The target is a bacterial DUF5615 domain-containing protein, possibly just one domain of it: MRILTNENIPTAAVEALRSAGHDVVAVGAVARGSSDKMVLQLAVQENRLLLTFDKDFGELAFGDLHATAGVILLRISARSPSAVADMVVRAIARRDDWGGHFSVIDDTQTRMTALPKRG

The starting binder is a nanobody, numbered sequentially along its chain: QVQLVESGGGLVQAGGSLRLSCAASRSGVTFLIMGWYRQAPGKQRELVADILNTGNPSYADSVKGRFTIARDNAKNTAYLQMNSLKPEDTAVYYCNALYLYEPGKELWGQGTQVTVSS

The predicted pose of the binder on its target:
């Protein structure tokens, strides 16, 4: 999968996703300090699934920006980089339908909401 | 064409042990995750344990400290050591594997019965 990780995603999670065969770009490595809107625009332009802890991407994804590759919001209680890495790798591997959805992953479940398309 | 071949189930007394095995029927496949689910009569299928190709395991709370999962990547085989078995562990155990490069693509074993008598 093609993935863009937002700034707060641990390096261990980025590395674990790459080891699982994903093409991952980390905002912290290429565009540190970018606004949320700029990060979402980059994900859309590059056709990358956006992975983030920041709930504000919900408003952006449902607004004017068409996040066609999808957005995943992590709402997990894991506190260590390795625990985040393990959880993320497992969760992403279970599905192939992340595209076109705003998805929330918490400690117990994944909830997926289809993103609107412009008419 | 690829199948998961399961073995190691059966009948055991409470407090006993069993070791389940699950192997790919062919070489040349690579799995990111291998693991077991179980389903008791009238209950939902539940995750028991799984293990990443890196060797990092995860366990359901109900089996932590009693069950140990391991894998041999060279043989495409996973093992579930089940110790201190209880009657409530009685279920059909299904092996599951997820492909490394194909998210959502998975295989299921046919299941093996584990019965724990009191």
């Amino acid at each position: 999968m093609r993935i863009l990780t937002n700034e707060n995603i641990p390096t261990a999670a980025v590395e674990a996703l790459r080891s699982a065969g994903h093409d991952v770009v980390a905002v912290g490595a290429v565009a540190r300090g970018s606004s949320d809107k700029m990060v979402l625009q980059l994900a859309v332009q590059e056709n990358r699934l956006l992975l983030t802890f920041d709930k504000d991407f919900g408003e952006l994804a449902f607004g004017d920006l068409h996040a066609t590759a999808g957005v995943i919001l992590l709402r997990i209680s894991a506190r260590s980089p390795s625990a985040v890495a393990d959880m993320v790798v497992r969760a992403i591997a279970r599905r192939d339908d992340w595209g076109g959805h705003f998805s929330v992953i918490d400690d117990t479940q994944t909830r997926m909401t289809a993103l609107p398309k412009r008419g | 064409q690829v199948q998961l071949v399961e073995s190691g189930g059966g009948l055991v007394q409470a407090g006993g042990s069993l070791r389940l095995s699950c192997a790919a029927s062919r070489s040349g496949v690579t799995f990111l995750i291998m693991g077991w689910y179980r389903q008791a009569p009238g209950k939902q299928r539940e995750l028991v344990a799984d293990i990443l190709n890196t060797g990092n395991p995860s366990y359901a709370d109900s089996v932590k400290g009693r069950f140990t999962i391991a894998r041999d990547n060279a043989k495409n085989t996973a093992y579930l050591q089940m110790n201190s078995l209880k009657p409530e562990d009685t279920a059909v155990y299904y092996c599951n594997a997820l492909y490394l490069y194909e998210p959502g693509k998975e295989l299921w074993g046919q299941g093996t019965q584990v019965t724990v008598s009191s």

The site on the target combines helical residues (Ser19, Ala20, Asp86, Val89, Arg90, Ile92, Ala93 and Arg94) with loop residues (Met1, Gly21, His22, Arg95 and Asp96). All structures and outcomes here are computed, and none has been tested at the bench. Every change is made in the binder, and each variant is compared with the parent sequence, meaning the best design so far.

The binder's Asn56, in CDR2, hydrogen-bonds to the target's Asp86 and, through backbone, to Arg90. Would the N56L variant bind better or worse than the parent sequence?

Prediction: Worse, with no reliable bound pose. Leucine's side chain cannot hydrogen-bond, which probably leaves Asp86 without a partner.

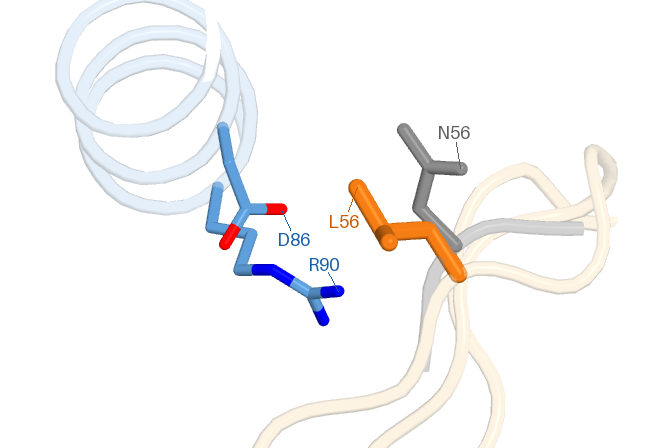
N56L beside the target's Asp86 and Arg90, with the old side chain in gray, the new one in orange and target residues in blue. Only one of the repeated predictions is pictured each time, with dashes for its possible hydrogen bonds; the description keeps to bonds found in a majority of the models.

Leu100, in CDR3, rests against the target's Ala20. If we introduce L100I, does binding go down?

Prediction: No, it holds steady. Isoleucine keeps the contact, so either greasy shape seems to serve.

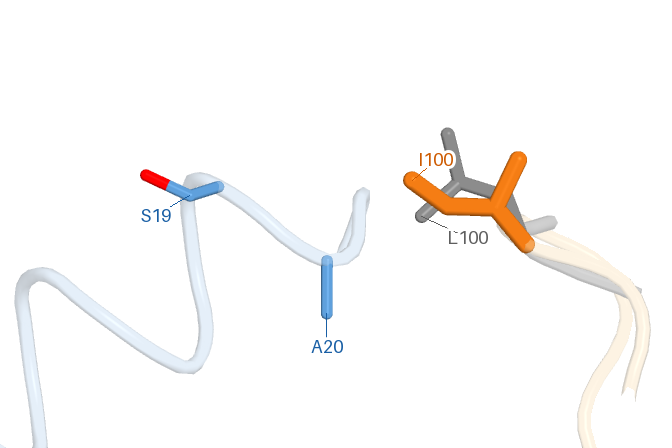
L100I near the target's Ser19 and Ala20.

Asp50, in CDR2, forms salt bridges with the target's Arg90 and Arg94. Is D50G worth making?

Prediction: Probably not; binding is expected to fall sharply. No convincing complex emerges, likely because glycine removes a negative charge that pairs with both arginines.

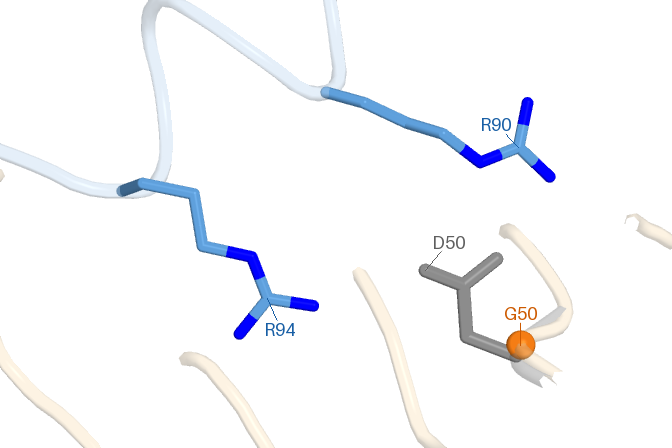
D50G, laid onto the parent's pose, with the target's Arg90 and Arg94.

In CDR1, Leu32 lies against the target's Ala20 and Val89, and Ile33 against Arg90. Would a variant with L32Q and I33T bind better or worse?

Prediction: Much worse, and its placement is uncertain. Polar side chains plausibly suit these nonpolar contacts poorly, though either change could be responsible.

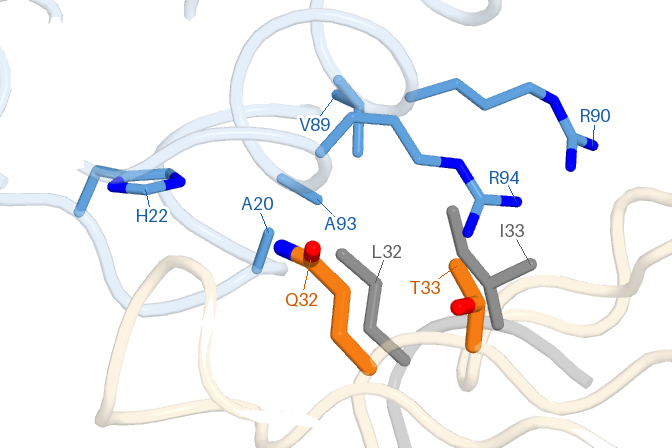
L32Q and I33T with target residues including Ala20, Val89 and Arg90.

Gly104, in CDR3, shares a backbone-to-backbone hydrogen bond with the target's Ala93. Does G104S lower binding?

Prediction: Yes, it drops steeply, leaving no dependable pose. This close approach may need glycine's small size or its unusual backbone freedom.

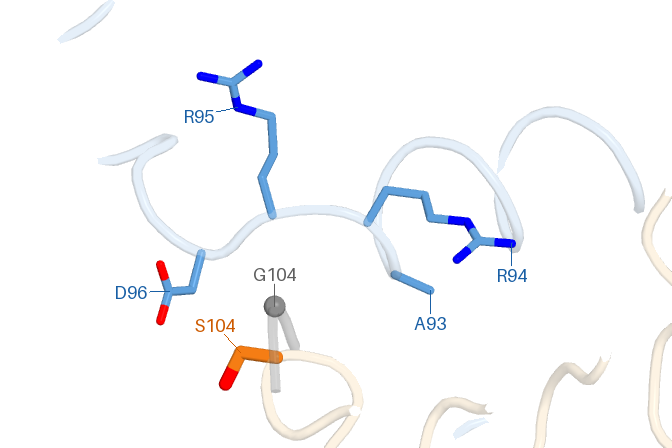
G104S beside the target's Ala93, Arg94, Arg95 and Asp96.

Asp50 bridges the target's two arginines, while Pro103 in CDR3 grazes its His22, Ile92, Ala93, Arg95 and Asp96. Is pairing D50V with P103T worthwhile?

Prediction: Probably not; a large loss is expected, with no settled binding position. Losing the aspartate could explain this alone, as D50G suggests, so the effect of P103T stays unknown.

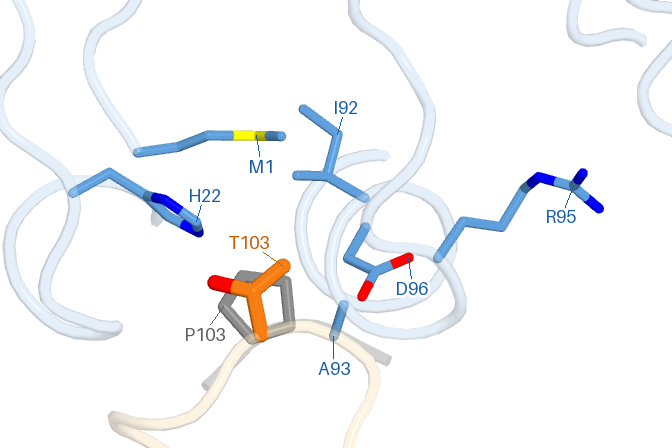
P103T, laid onto the parent's pose, with target residues including His22, Ala93 and Asp96.

Leu98, in CDR3, sits against the target's Ala93 and Arg94. Would L98Y bind better or worse?

Prediction: Far worse. The binder no longer docks convincingly, perhaps because the aromatic ring is too bulky for this space.

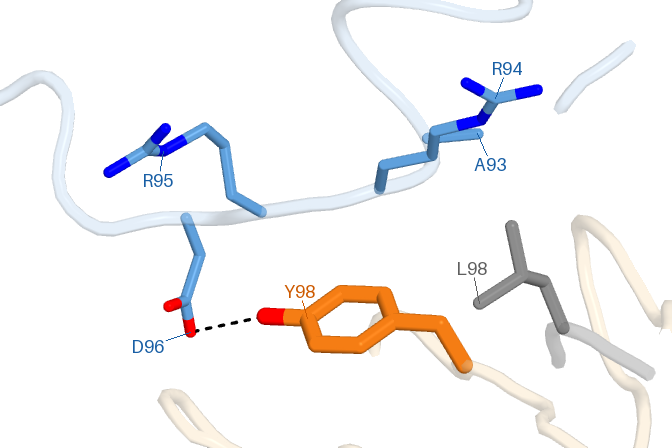
L98Y near the target's Ala93 and Arg94.

Pro57, in CDR2, only brushes the target's Arg90. If we introduce P57M, does binding go down?

Prediction: Yes, it drops. Methionine makes the same faint contact, so the contacts do not explain the loss.

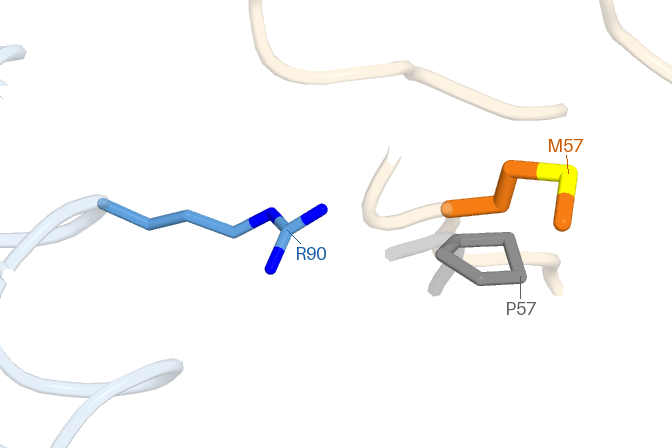
P57M near the target's Arg90.

Leu52, in CDR2, leans on the target's Arg90. What about L52K?

Prediction: Probably not worth it; binding is expected to fall a long way, and no trustworthy pose remains. Lysine brings a positive charge next to arginine, where repulsion is likely.

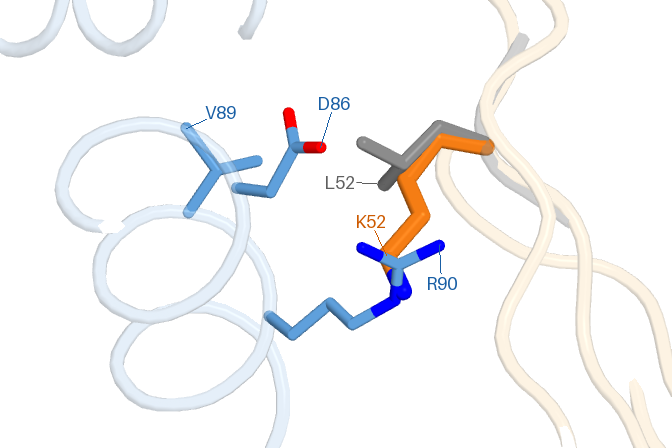
L52K, laid onto the parent's pose, with the target's Asp86, Val89 and Arg90.

Back at Pro57, with its light touch on the target's Arg90, would P57V bind better or worse?

Prediction: Worse, although that touch persists. Since methionine and valine both lose ground, proline's rigid ring may help hold CDR2 in shape.

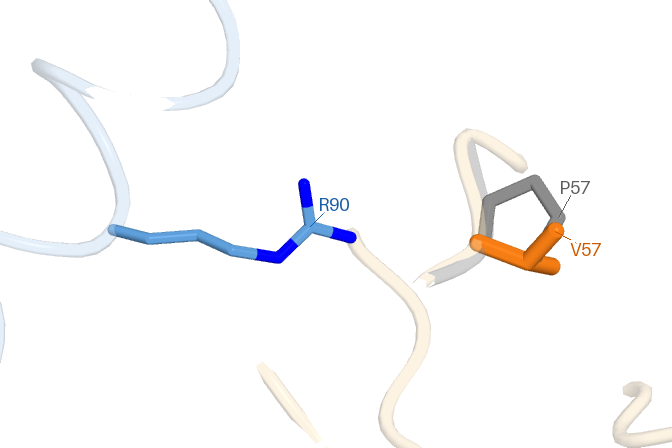
P57V near the target's Arg90.

Tyr101, in CDR3, lies against the target's Gly21. Does Y101N reduce binding?

Prediction: No, it goes up, and this variant becomes the parent sequence. Asparagine only skims the target's Ala20 and Gly21, so the contacts offer no clear reason. A small polar group may suit the exposed backbone there.

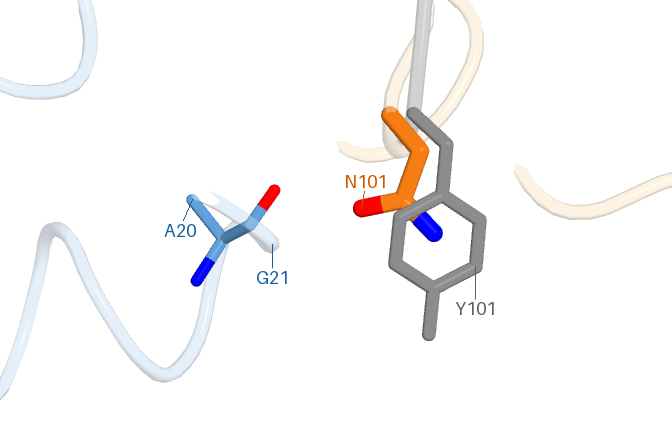
Y101N beside the target's Ala20 and Gly21.

Glu106, in CDR3, forms a salt bridge with the target's Arg94. Is E106D worth making?

Prediction: Not for binding; little change is expected, and Glu106 stays. The shorter aspartate hardly reaches Arg94, suggesting that this bridge matters less than those from Asp50.

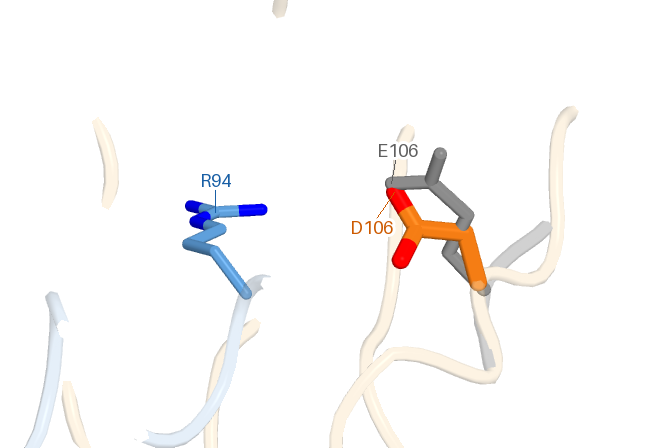
E106D near the target's Arg94.

Asn56 hydrogen-bonds to the target's Asp86 and Arg90, and nearby Ser58 rests on Arg90. Would N56S with S58L bind better or worse?

Prediction: Better, and both changes join the parent sequence. Ser56 keeps both hydrogen bonds, including the one to Asp86 that a leucine side chain cannot make. Leu58 may offer Arg90 more nonpolar surface, but neither change can be credited separately.

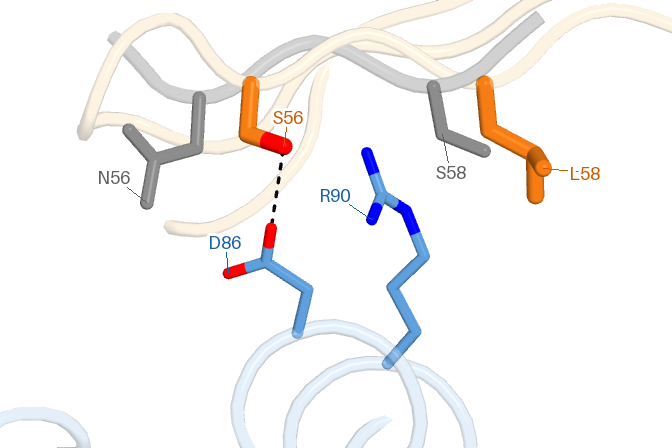
N56S and S58L with the target's Asp86 and Arg90.

Leu98 still contacts the target's Ala93 and Arg94. If we introduce L98A, does binding go down?

Prediction: No, it rises, and the change is carried forward. Alanine makes only glancing contact with Arg94. Together with the tyrosine result, this suggests a cramped spot where less bulk lets neighbouring residues settle.

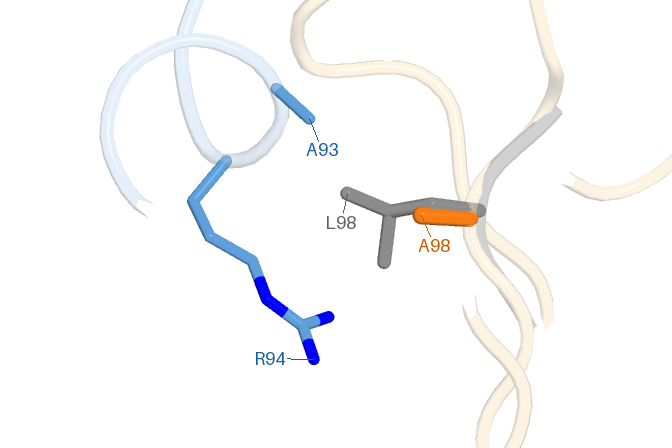
L98A near the target's Ala93 and Arg94.

The binder's Leu58 now lies along the target's Arg90. Is L58W worth a try?

Prediction: Probably not; binding is expected to fall. Tryptophan makes less contact with Arg90 despite its size, perhaps because its rigid rings cannot fit as closely.

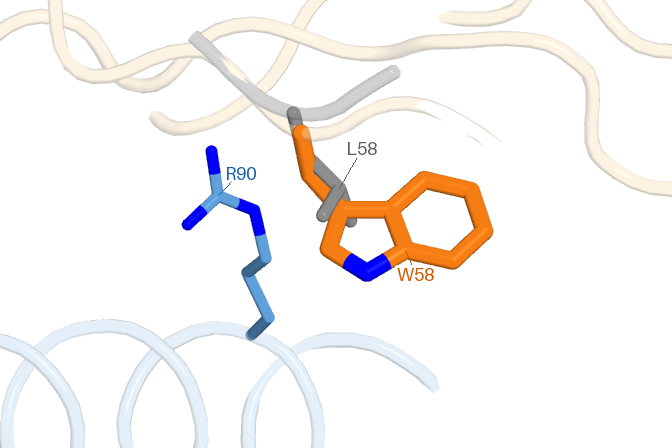
L58W beside the target's Arg90.

Val29, in CDR1, has no lasting contact with the target. Would V29P bind better or worse?

Prediction: Neither; about the same. Proline also stays clear of the target, and the parent sequence keeps valine.

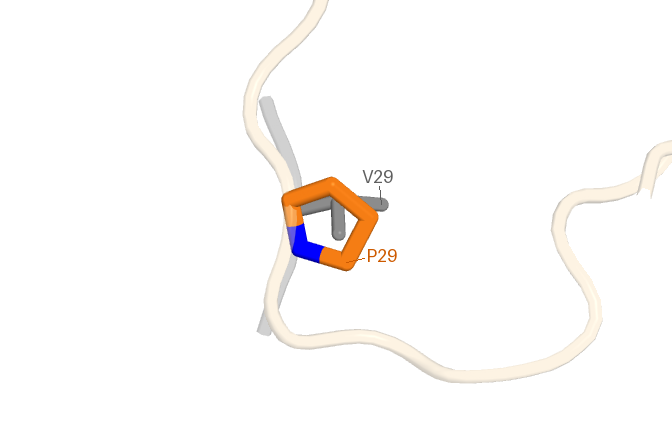
V29P, with no target residue close enough to draw.

Glu102, in CDR3, makes no consistent contact with the target. Does E102R lower binding?

Prediction: No, it holds steady, and Glu102 is retained. Arginine finds no steady partner either, which probably explains why reversing the charge matters so little.

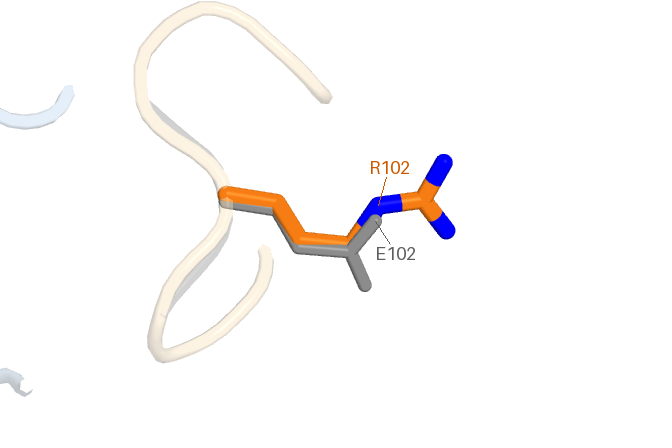
E102R, with no target residue near enough to show.

Ile51, in CDR2, just grazes the target's Arg90. Is I51Y worthwhile?

Prediction: Probably not; weaker binding is expected. The slight contact is unchanged and does not account for this, though a larger ring might disturb the nanobody's own packing.

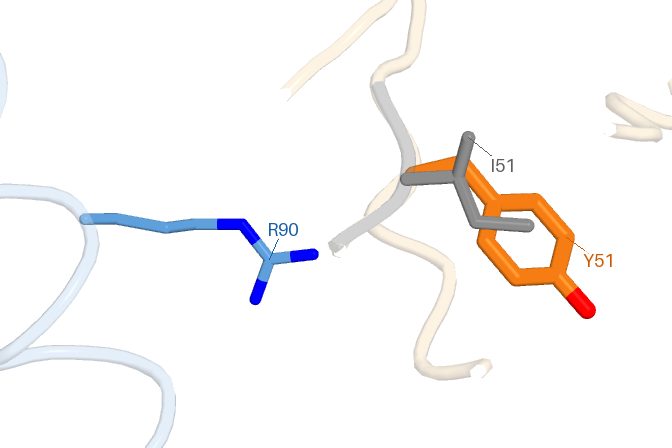
I51Y near the target's Arg90.

The best design overall carries N56S, S58L, L98A and Y101N, and is predicted to bind far better than the starting nanobody: QVQLVESGGGLVQAGGSLRLSCAASRSGVTFLIMGWYRQAPGKQRELVADILNTGSPLYADSVKGRFTIARDNAKNTAYLQMNSLKPEDTAVYYCNAAYLNEPGKELWGQGTQVTVSS

Its interface is modelled with confidence. In this complex, the binder's Asn101 hydrogen-bonds to the backbone of the target's Gly21 and shares a backbone-to-backbone bond with Ala20, while the binder's Pro103 rests on the target's Met1.

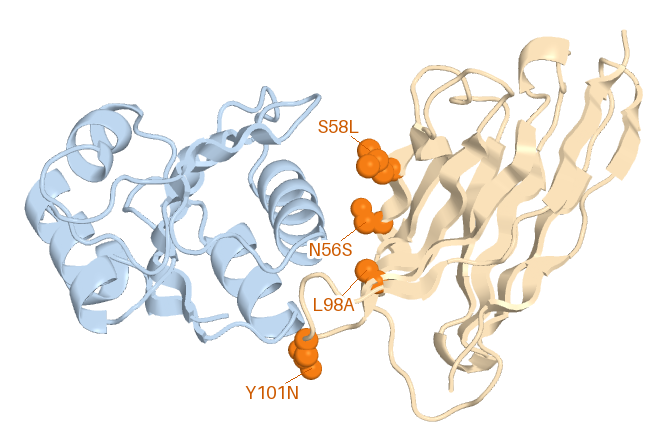
The whole final complex, with the target in pale blue, the binder in pale orange and side chains that differ from the start as orange spheres.

So what does this target want? The predictions favor a binder built around the target's Arg90 and Arg94. The binder's Asp50 pairs with both, Asn96 and Glu106 add polar contacts to Arg94, and the nonpolar Ile33, Leu52 and Leu58 lie against Arg90. The target's Asp86 appears to want a small hydrogen-bonding partner at binder position 56, while its Ala20 is covered by aliphatic side chains at binder positions 32 and 100.

Elsewhere in the binder, the predictions favor alanine at 98, asparagine at 101, proline at 57 and glycine at 104, whose backbone meets the target's Ala93. They argue against removing the charge at 50, adding a positive one at 52, placing a greasy side chain at 56, making 32 and 33 polar together, or putting large aromatic rings at 51, 58 or 98.